The target was the CRISPR-associated endoribonuclease Cas2 from Alphaproteobacteria.

Target sequence: MWIFVMFDLPVDTKAHAREATKFREFLLDQGFEKSQFSVYARFCNGKEQFETYMRRIEANLPQRGDIHVLSFTDRQYENIVRFSGQRKRRPKKNPDQLALF

Starting nanobody, numbered sequentially along the chain: QVQLQESGGGLVMTGGSLRLSCAVSGRTLNIVPMAWFRQAPGKEREFVSGMRWYSGTTYSADSVKDRFTISRDKTKNTVYLQMNSLKPEDTAVYYCAAGGTYSRSGRFRPDVYNYWGQGTQVTVSS

Predicted starting complex, target first:
């Protein structure tokens, strides 16, 4: 399963920009990858790992701005339709679960 | 579709206690944050208490923070509101709300919550 974190954080002051940067760095430190601007994604092996990341996100929320957290099955992730300009892009692939060994 | 069902409302004397329950059913993976709101006749719906489902972090309106406690049972997918030292001004329909955006500044507003129960009546008599 996949966790997507999408946010709209103010950056109009140095203090707001610092808070926004801290949250982005937190997500990167947790193994999230930037999918696009203000959208970060991470693969989870199961419900227990998903709940662990959810607890960490909830404990590290910034003071300002809005944050949406979405979850997808591996099939939903593979079926994400992507465009660049007006061109359709190739689907992303899920991690190989055997890599856990 | 997420469904919320409140229970535990009723009539109670001033100074008494009551425990509300909110059972969550349907697709539950994105049911955060959770909150209780209340609405007295002729008034706007107001925030009572809320929580972050996974961390268990709680927050309450100043008027109730010493008397009301929000909690959850993850195995039952249920949120509770323990109401102690009840006053007549606590008389209202109590609503359970779920989902929407994580927003520390917006968590008190009803419009950030996507799912609502039908409400349960709480009446506090003198």
């Amino acid at each position: 399963m996949w966790i997507f974190v999408m946010f709209d954080l103010p950056v109009d002051t140095k203090a707001h920009a610092r808070e926004a940067t801290k949250f982005r760095e937190f997500l990167l430190d947790q193994g999230f990858e930037k999918s696009q601007f203000s959208v970060y994604a991470r693969f989870c092996n199961g419900k227990e790992q998903f709940e662990t990341y959810m607890r960490r996100i909830e404990a590290n929320l910034p003071q300002r701005g809005d944050i949406h957290v979405l979850s997808f099955t591996d099939r939903q992730y593979e079926n994400i339709v992507r465009f660049s300009g007006q061109r359709k892009r190739r689907p992303k692939k899920n991690p190989d679960q055997l890599a856990l060994f | 579709q997420v469904q919320l069902q409140e229970s535990g409302g009723g009539l109670v004397m001033t100074g008494g206690s009551l425990r509300l329950s909110c059972a969550v059913s349907g697709r539950t993976l994105n049911i955060v944050p959770m909150a209780w709101f209340r609405q007295a006749p002729g008034k706007e719906r107001e925030f009572v208490s809320g929580m972050r489902w996974y961390s268990g972090t709680t927050y309450s309106a100043d008027s109730v923070k010493d008397r009301f406690t929000i909690s959850r049972d993850k195995t039952k997918n249920t949120v509770y509101l323990q109401m102690n030292s009840l006053k007549p001004e606590d008389t209202a329909v109590y609503y359970c709300a779920a989902g929407g955006t994580y927003s520390r500044s917006g968590r008190f507003r009803p419009d950030v919550y996507n799912y609502w129960g039908q409400g349960t009546q709480v009446t506090v008599s003198s």

Every structure and outcome here came from computational prediction, and none was confirmed by experiment.

With S103→G, the binder was predicted to grip the target far worse. In the starting design, this CDR3 serine hydrogen-bonded to the target's D66, and without it the nanobody had no reliable placement. Glycine has no side chain to offer a carboxylate and also loosens the backbone, so either effect may have contributed. The starting design remained the incumbent.

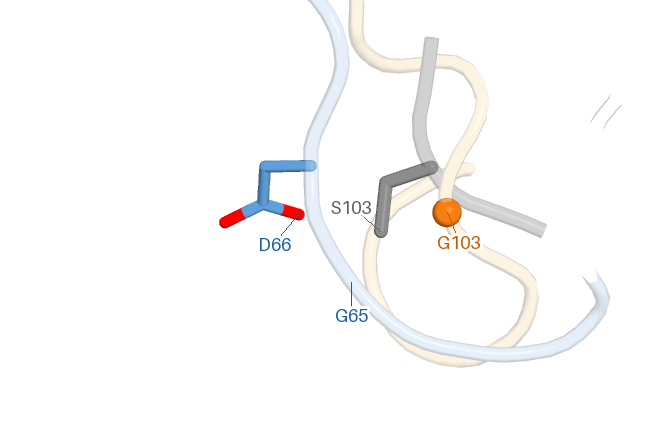
S103→G near target G65 and D66, with the variant laid onto the earlier pose, the old side chain gray, the new one orange and target residues blue. Dashes in these pictures mark polar contacts in a single prediction; the discussion ignores those that don't recur across predictions.

The R52→L + S103→N variant was predicted to bind less strongly than the incumbent. In CDR2, R52 had rested against target E58 and L61 and hydrogen-bonded to the backbone of E58, whereas leucine kept only the packing on E58. N103 missed the target's D66 and merely grazed Q63 and R64. The binder's T101 also lost its packing on D66 and its bond to H68, and its Y102 came away from target M54. CDR3 seemed to sit less well, though neither swap could be blamed individually, and the pair was dropped.

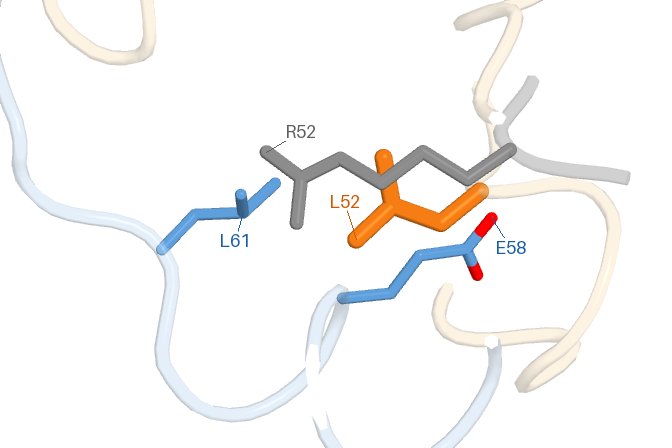
R52→L beside target E58 and L61.

Y54→R + T101→N was likely a large setback, leaving no credible modelled complex. The binder's Y54, in CDR2, had lain along a target helix, touching F50, E51, M54, R55 and E58, with its backbone bonded to E58. T101, in CDR3, had packed against D66 and H68 on a target strand and hydrogen-bonded to H68. A flexible, charged arginine is a poor copy of an aromatic ring, and asparagine lacks threonine's methyl group, so either site could have suffered.

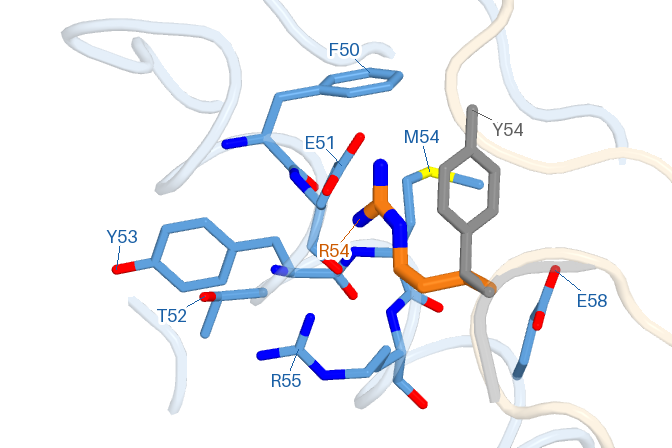
Y54→R laid onto the earlier pose, near target F50, E51, M54, R55 and E58.

For P33→N + S103→N, predicted affinity improved over the incumbent. Position 33, in CDR1, made no consistent target contact as either residue, and N103 hydrogen-bonded to the target's D66 just as serine had. The differences appeared nearby: binder S55 gained packing on target E58, R104 gained packing on P62, and S105 bonded to the backbone of Q63. The framework's K74 also no longer sat near the target's like-charged R55. Replacing a proline may have let the loops settle differently, but this comparison could not divide the credit. Both swaps were carried forward in the new incumbent.

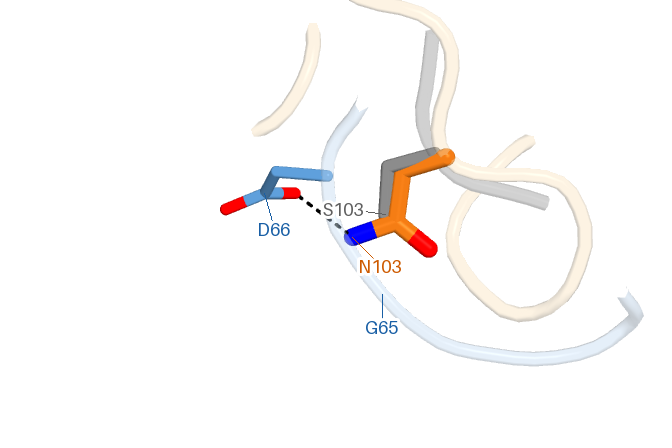
S103→N beside target G65 and D66.

With R52→I + Y54→W, the binder was expected to hold the target far less well. The incumbent's R52 packed against target E58 and L61, and its Y54 covered F50, E51, M54 and E58, but the variant found no dependable pose. Isoleucine branches close to the backbone and tryptophan is bulkier than tyrosine, so either might have kept CDR2 from lying against the helix.

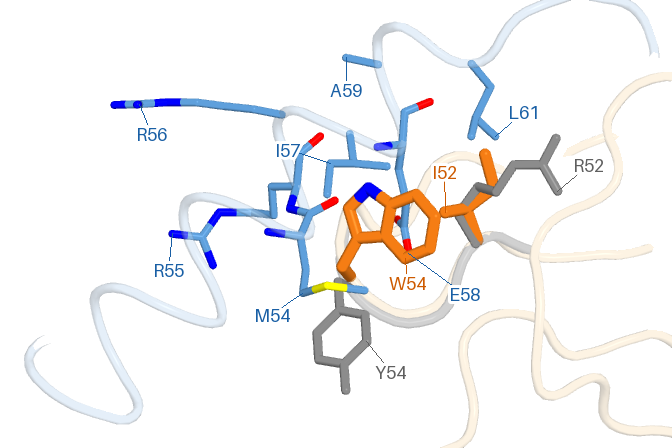
R52→I + Y54→W laid onto the earlier pose, near target M54, R55, E58 and L61.

The Y102→W variant was computed to bind more weakly than the incumbent. This CDR3 tyrosine sat between the target's helix and strand, touching M54, E58, L61, I67 and V69. It hydrogen-bonded to E58 and paired backbone to backbone with I67. Tryptophan kept all of this and reached target I57 as well, while binder L29 picked up target K47. However, the binder's S55 lost its packing on E58, and its R104 lost P62. The larger ring probably fitted at the expense of its neighbours, so tyrosine stayed.

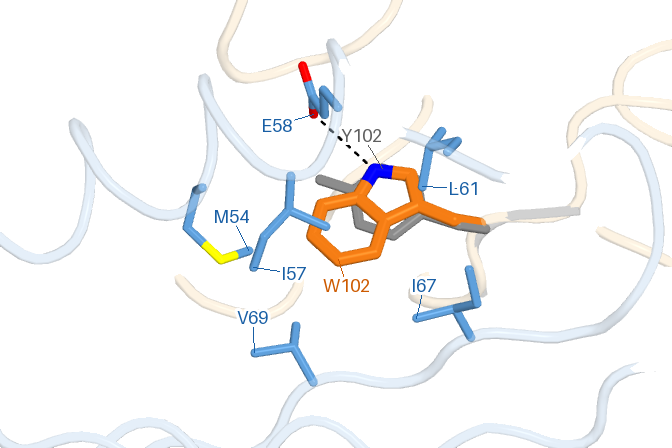
Y102→W among target M54, I57, E58, L61, I67 and V69.

Y54→I + R104→Y was likely a major step backward, and no trustworthy complex emerged. Besides removing the binder's ring from the helix, it took away a CDR3 arginine that had packed on the target loop at P62 and Q63 and hydrogen-bonded to Q63 and the backbone of L61. Isoleucine cannot supply a flat face, and tyrosine lacks arginine's flexible reach and multiple hydrogen-bond donors. Either loss might have been enough.

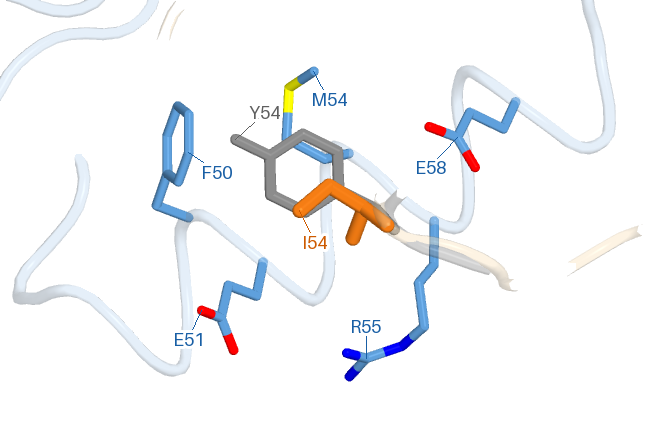
Y54→I laid onto the earlier pose, near target F50, E51, M54, R55 and E58.

Predicted affinity for S55→W fell far below the incumbent's. The binder's S55, in CDR2, had nestled against target E58 and hydrogen-bonded to it through both backbone and side chain. With tryptophan, the nanobody could not be placed with any certainty. A small hydroxyl group suits close approach to a carboxylate, and the large indole probably lacked both the room and the geometry to replace it.

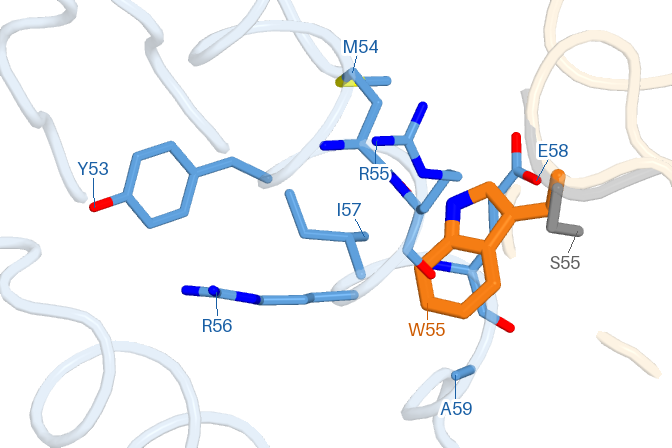
S55→W laid onto the earlier pose, near the target helix from Y53 to A59, including E58.

With R52→E + N103→S, the modelled grip was far worse, and no convincing pose remained. Binder position 103 simply returned to the serine that had bonded to target D66 in the starting design. Suspicion therefore fell more on position 52, where a side chain that had packed on target E58 and L61 became negatively charged beside a glutamate. Repulsion was a plausible cause, although the swap was not tested alone.

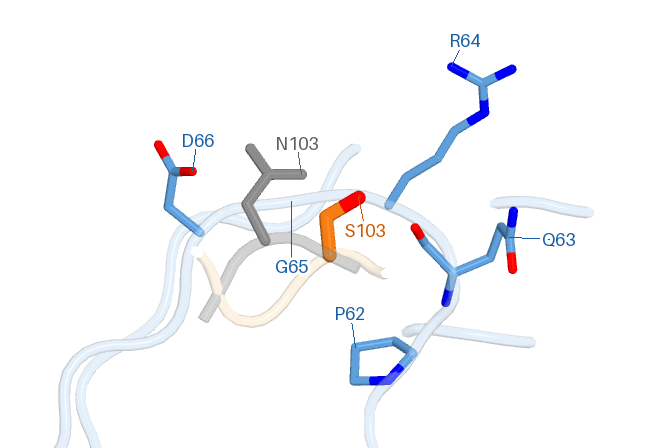
N103→S laid onto the earlier pose, near target residues P62 to D66.

The V32→R + S55→T variant was predicted to bind far less strongly than the incumbent, and its pose shifted. V32, in CDR1, had only brushed target M54 and E58, while S55 had been bonded to E58. Neither replacement kept a consistent target contact. The binder's T101 also lost its packing on D66 and bond to H68, and its R104 lost P62. Threonine retains a hydroxyl, but its extra methyl, or the long arginine at 32, may have crowded the interface.

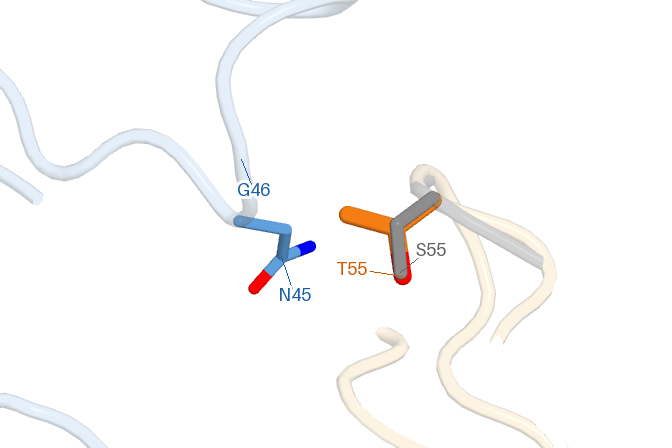
S55→T with target N45 and G46, the old binder laid onto the new pose.

Y54→M was likely a severe setback. The binder's tyrosine had spread over target F50, E51, M54 and E58, and with methionine no reliable complex formed in the prediction. As a single swap, this showed that a hydrophobic side chain was not sufficient here. The helix surface apparently needed tyrosine's rigid, flat shape, perhaps together with its polar tip.

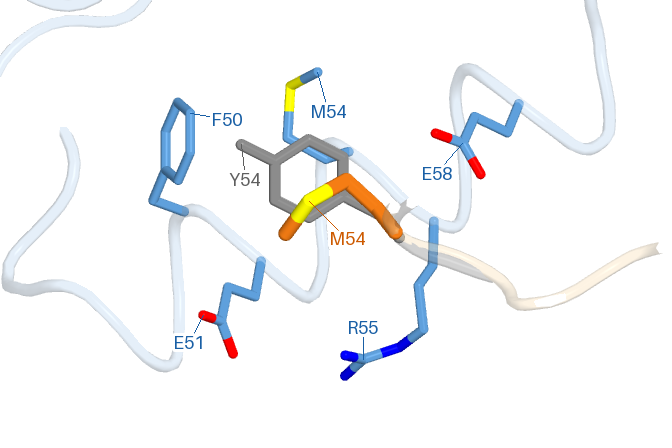
Y54→M laid onto the earlier pose, near target F50, E51, M54, R55 and E58.

For T101→L, computed affinity showed no real departure from the incumbent. Leucine gave up threonine's hydrogen bond to target H68, kept the packing on D66 and H68, and added I67. Extra nonpolar contact with the strand seemed to offset the lost bond. The position tolerated the swap, but the incumbent kept T101.

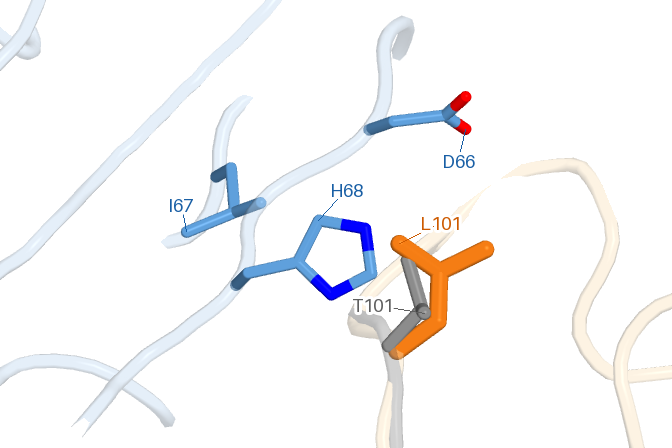
T101→L against target D66, I67 and H68.

With R104→T, the binder was predicted to grip the target worse. Arginine had engaged target L61, P62 and Q63. Threonine packed on L61 and hydrogen-bonded to the backbone from P62 through G65, including a backbone pairing with G65. Meanwhile the binder's S105 lost its bonds to the backbone of Q63, and its T101 lost packing on D66. The shorter residue probably drew CDR3 into a different fit, in which the new bonds did not repay the losses. R104 stayed.

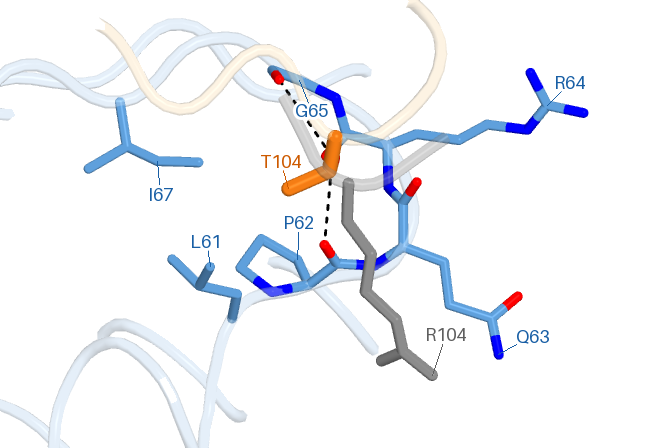
R104→T beside target residues L61 to G65 and I67.

The Y54→W + Y102→F variant was expected to bind far more weakly than the incumbent, and it had no dependable placement. Both binder positions remained aromatic, but the ring over target F50, E51 and M54 grew, and the ring between helix and strand lost the hydroxyl that could bond to E58. Y54→W had already appeared in another poorly placed pair, so the cost of removing that hydroxyl remained uncertain.

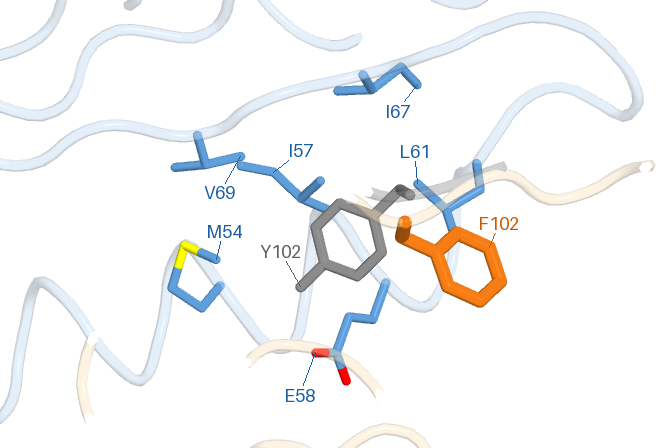
Y102→F laid onto the earlier pose, among target M54, I57, E58, L61, I67 and V69.

Y54→P + S55→V was likely a large loss, with no credible pose. Both original CDR2 residues had hydrogen-bonded to target E58 through their backbones. Proline has no backbone NH to donate and no aromatic face for the helix, while valine lacks serine's hydroxyl. Together they probably dismantled the loop's hold on that glutamate.

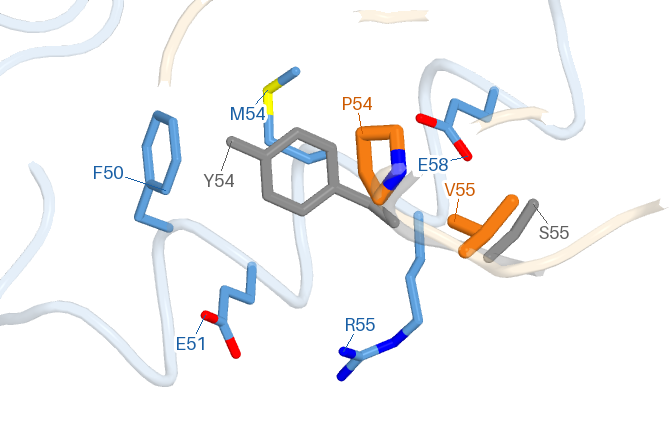
Y54→P + S55→V laid onto the earlier pose, near target F50, E51, M54, R55 and E58.

For R52→L, predicted affinity rose above the incumbent's, and the swap was carried forward. Arginine had packed on target E58 and L61, and leucine touched only E58, so the contacts did not explain the gain. Context evidently mattered: the earlier R52→L + S103→N variant, which fell below the starting design, differed from this one only in having P33 instead of N33. That pointed to an indirect benefit from the binder's N33, at least alongside L52 and N103.

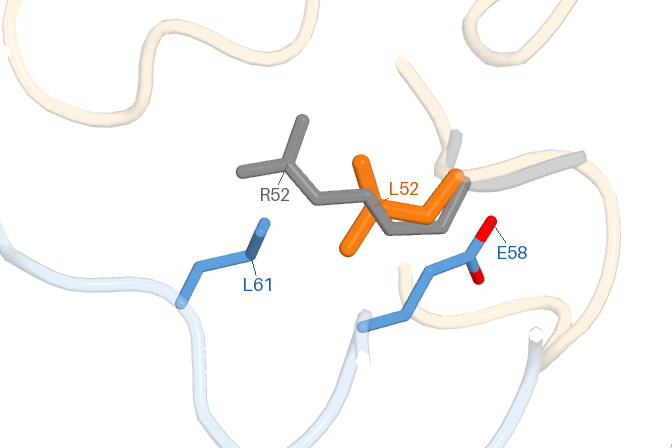
R52→L next to target E58 and L61.

With Y102→N, the binder was predicted to hold the target far worse, and it lost any reliable pose. Asparagine can form hydrogen bonds, but it was probably too short and polar to fill the space that tyrosine had occupied among target M54, L61, I67 and V69 while also reaching E58. The incumbent kept Y102.

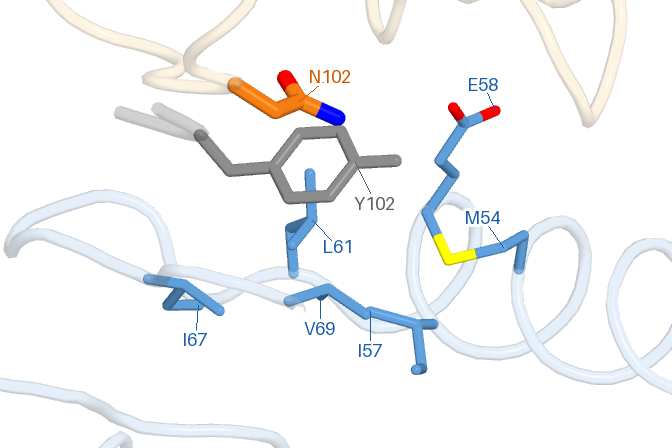
Y102→N among target M54, I57, E58, L61, I67 and V69.

The best design overall carried P33→N + R52→L + S103→N and was predicted to bind far better than the starting nanobody. Its interface was modelled with confidence and included a salt bridge from framework K74 to target E51.

Final sequence: QVQLQESGGGLVMTGGSLRLSCAVSGRTLNIVNMAWFRQAPGKEREFVSGMLWYSGTTYSADSVKDRFTISRDKTKNTVYLQMNSLKPEDTAVYYCAAGGTYNRSGRFRPDVYNYWGQGTQVTVSS

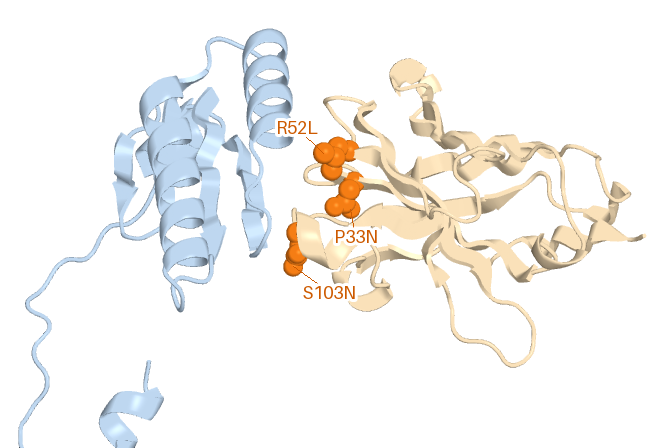
The whole final complex, with the target pale blue, the binder pale orange and the side chains that differ from the start as orange spheres.

Taken together, the predictions favored a binder that surrounded the target's E58 and covered the neighbouring helix, loop and strand. Two binder tyrosines appeared central: Y54 lying over target F50, E51 and M54, and Y102 packing among M54, L61, I67 and V69 while bonding to E58 and the backbone of I67. They also favored a small serine at binder position 55 for E58, a hydrogen-bond donor such as asparagine at 103 for D66, and arginine at 104, supported by S105, for the target loop from L61 to Q63. Position 101 accepted threonine or leucine against H68. Leucine was preferred at 52 once N33 and N103 were in place, although N33 had no steady hold on the target itself.

The predictions argued against replacing either tyrosine, putting bulk at 55, glycine at 103 or threonine at 104, and, less certainly, placing a negative charge at 52 beside the target's E58. Added contacts at one residue were no advantage when its neighbours lost theirs.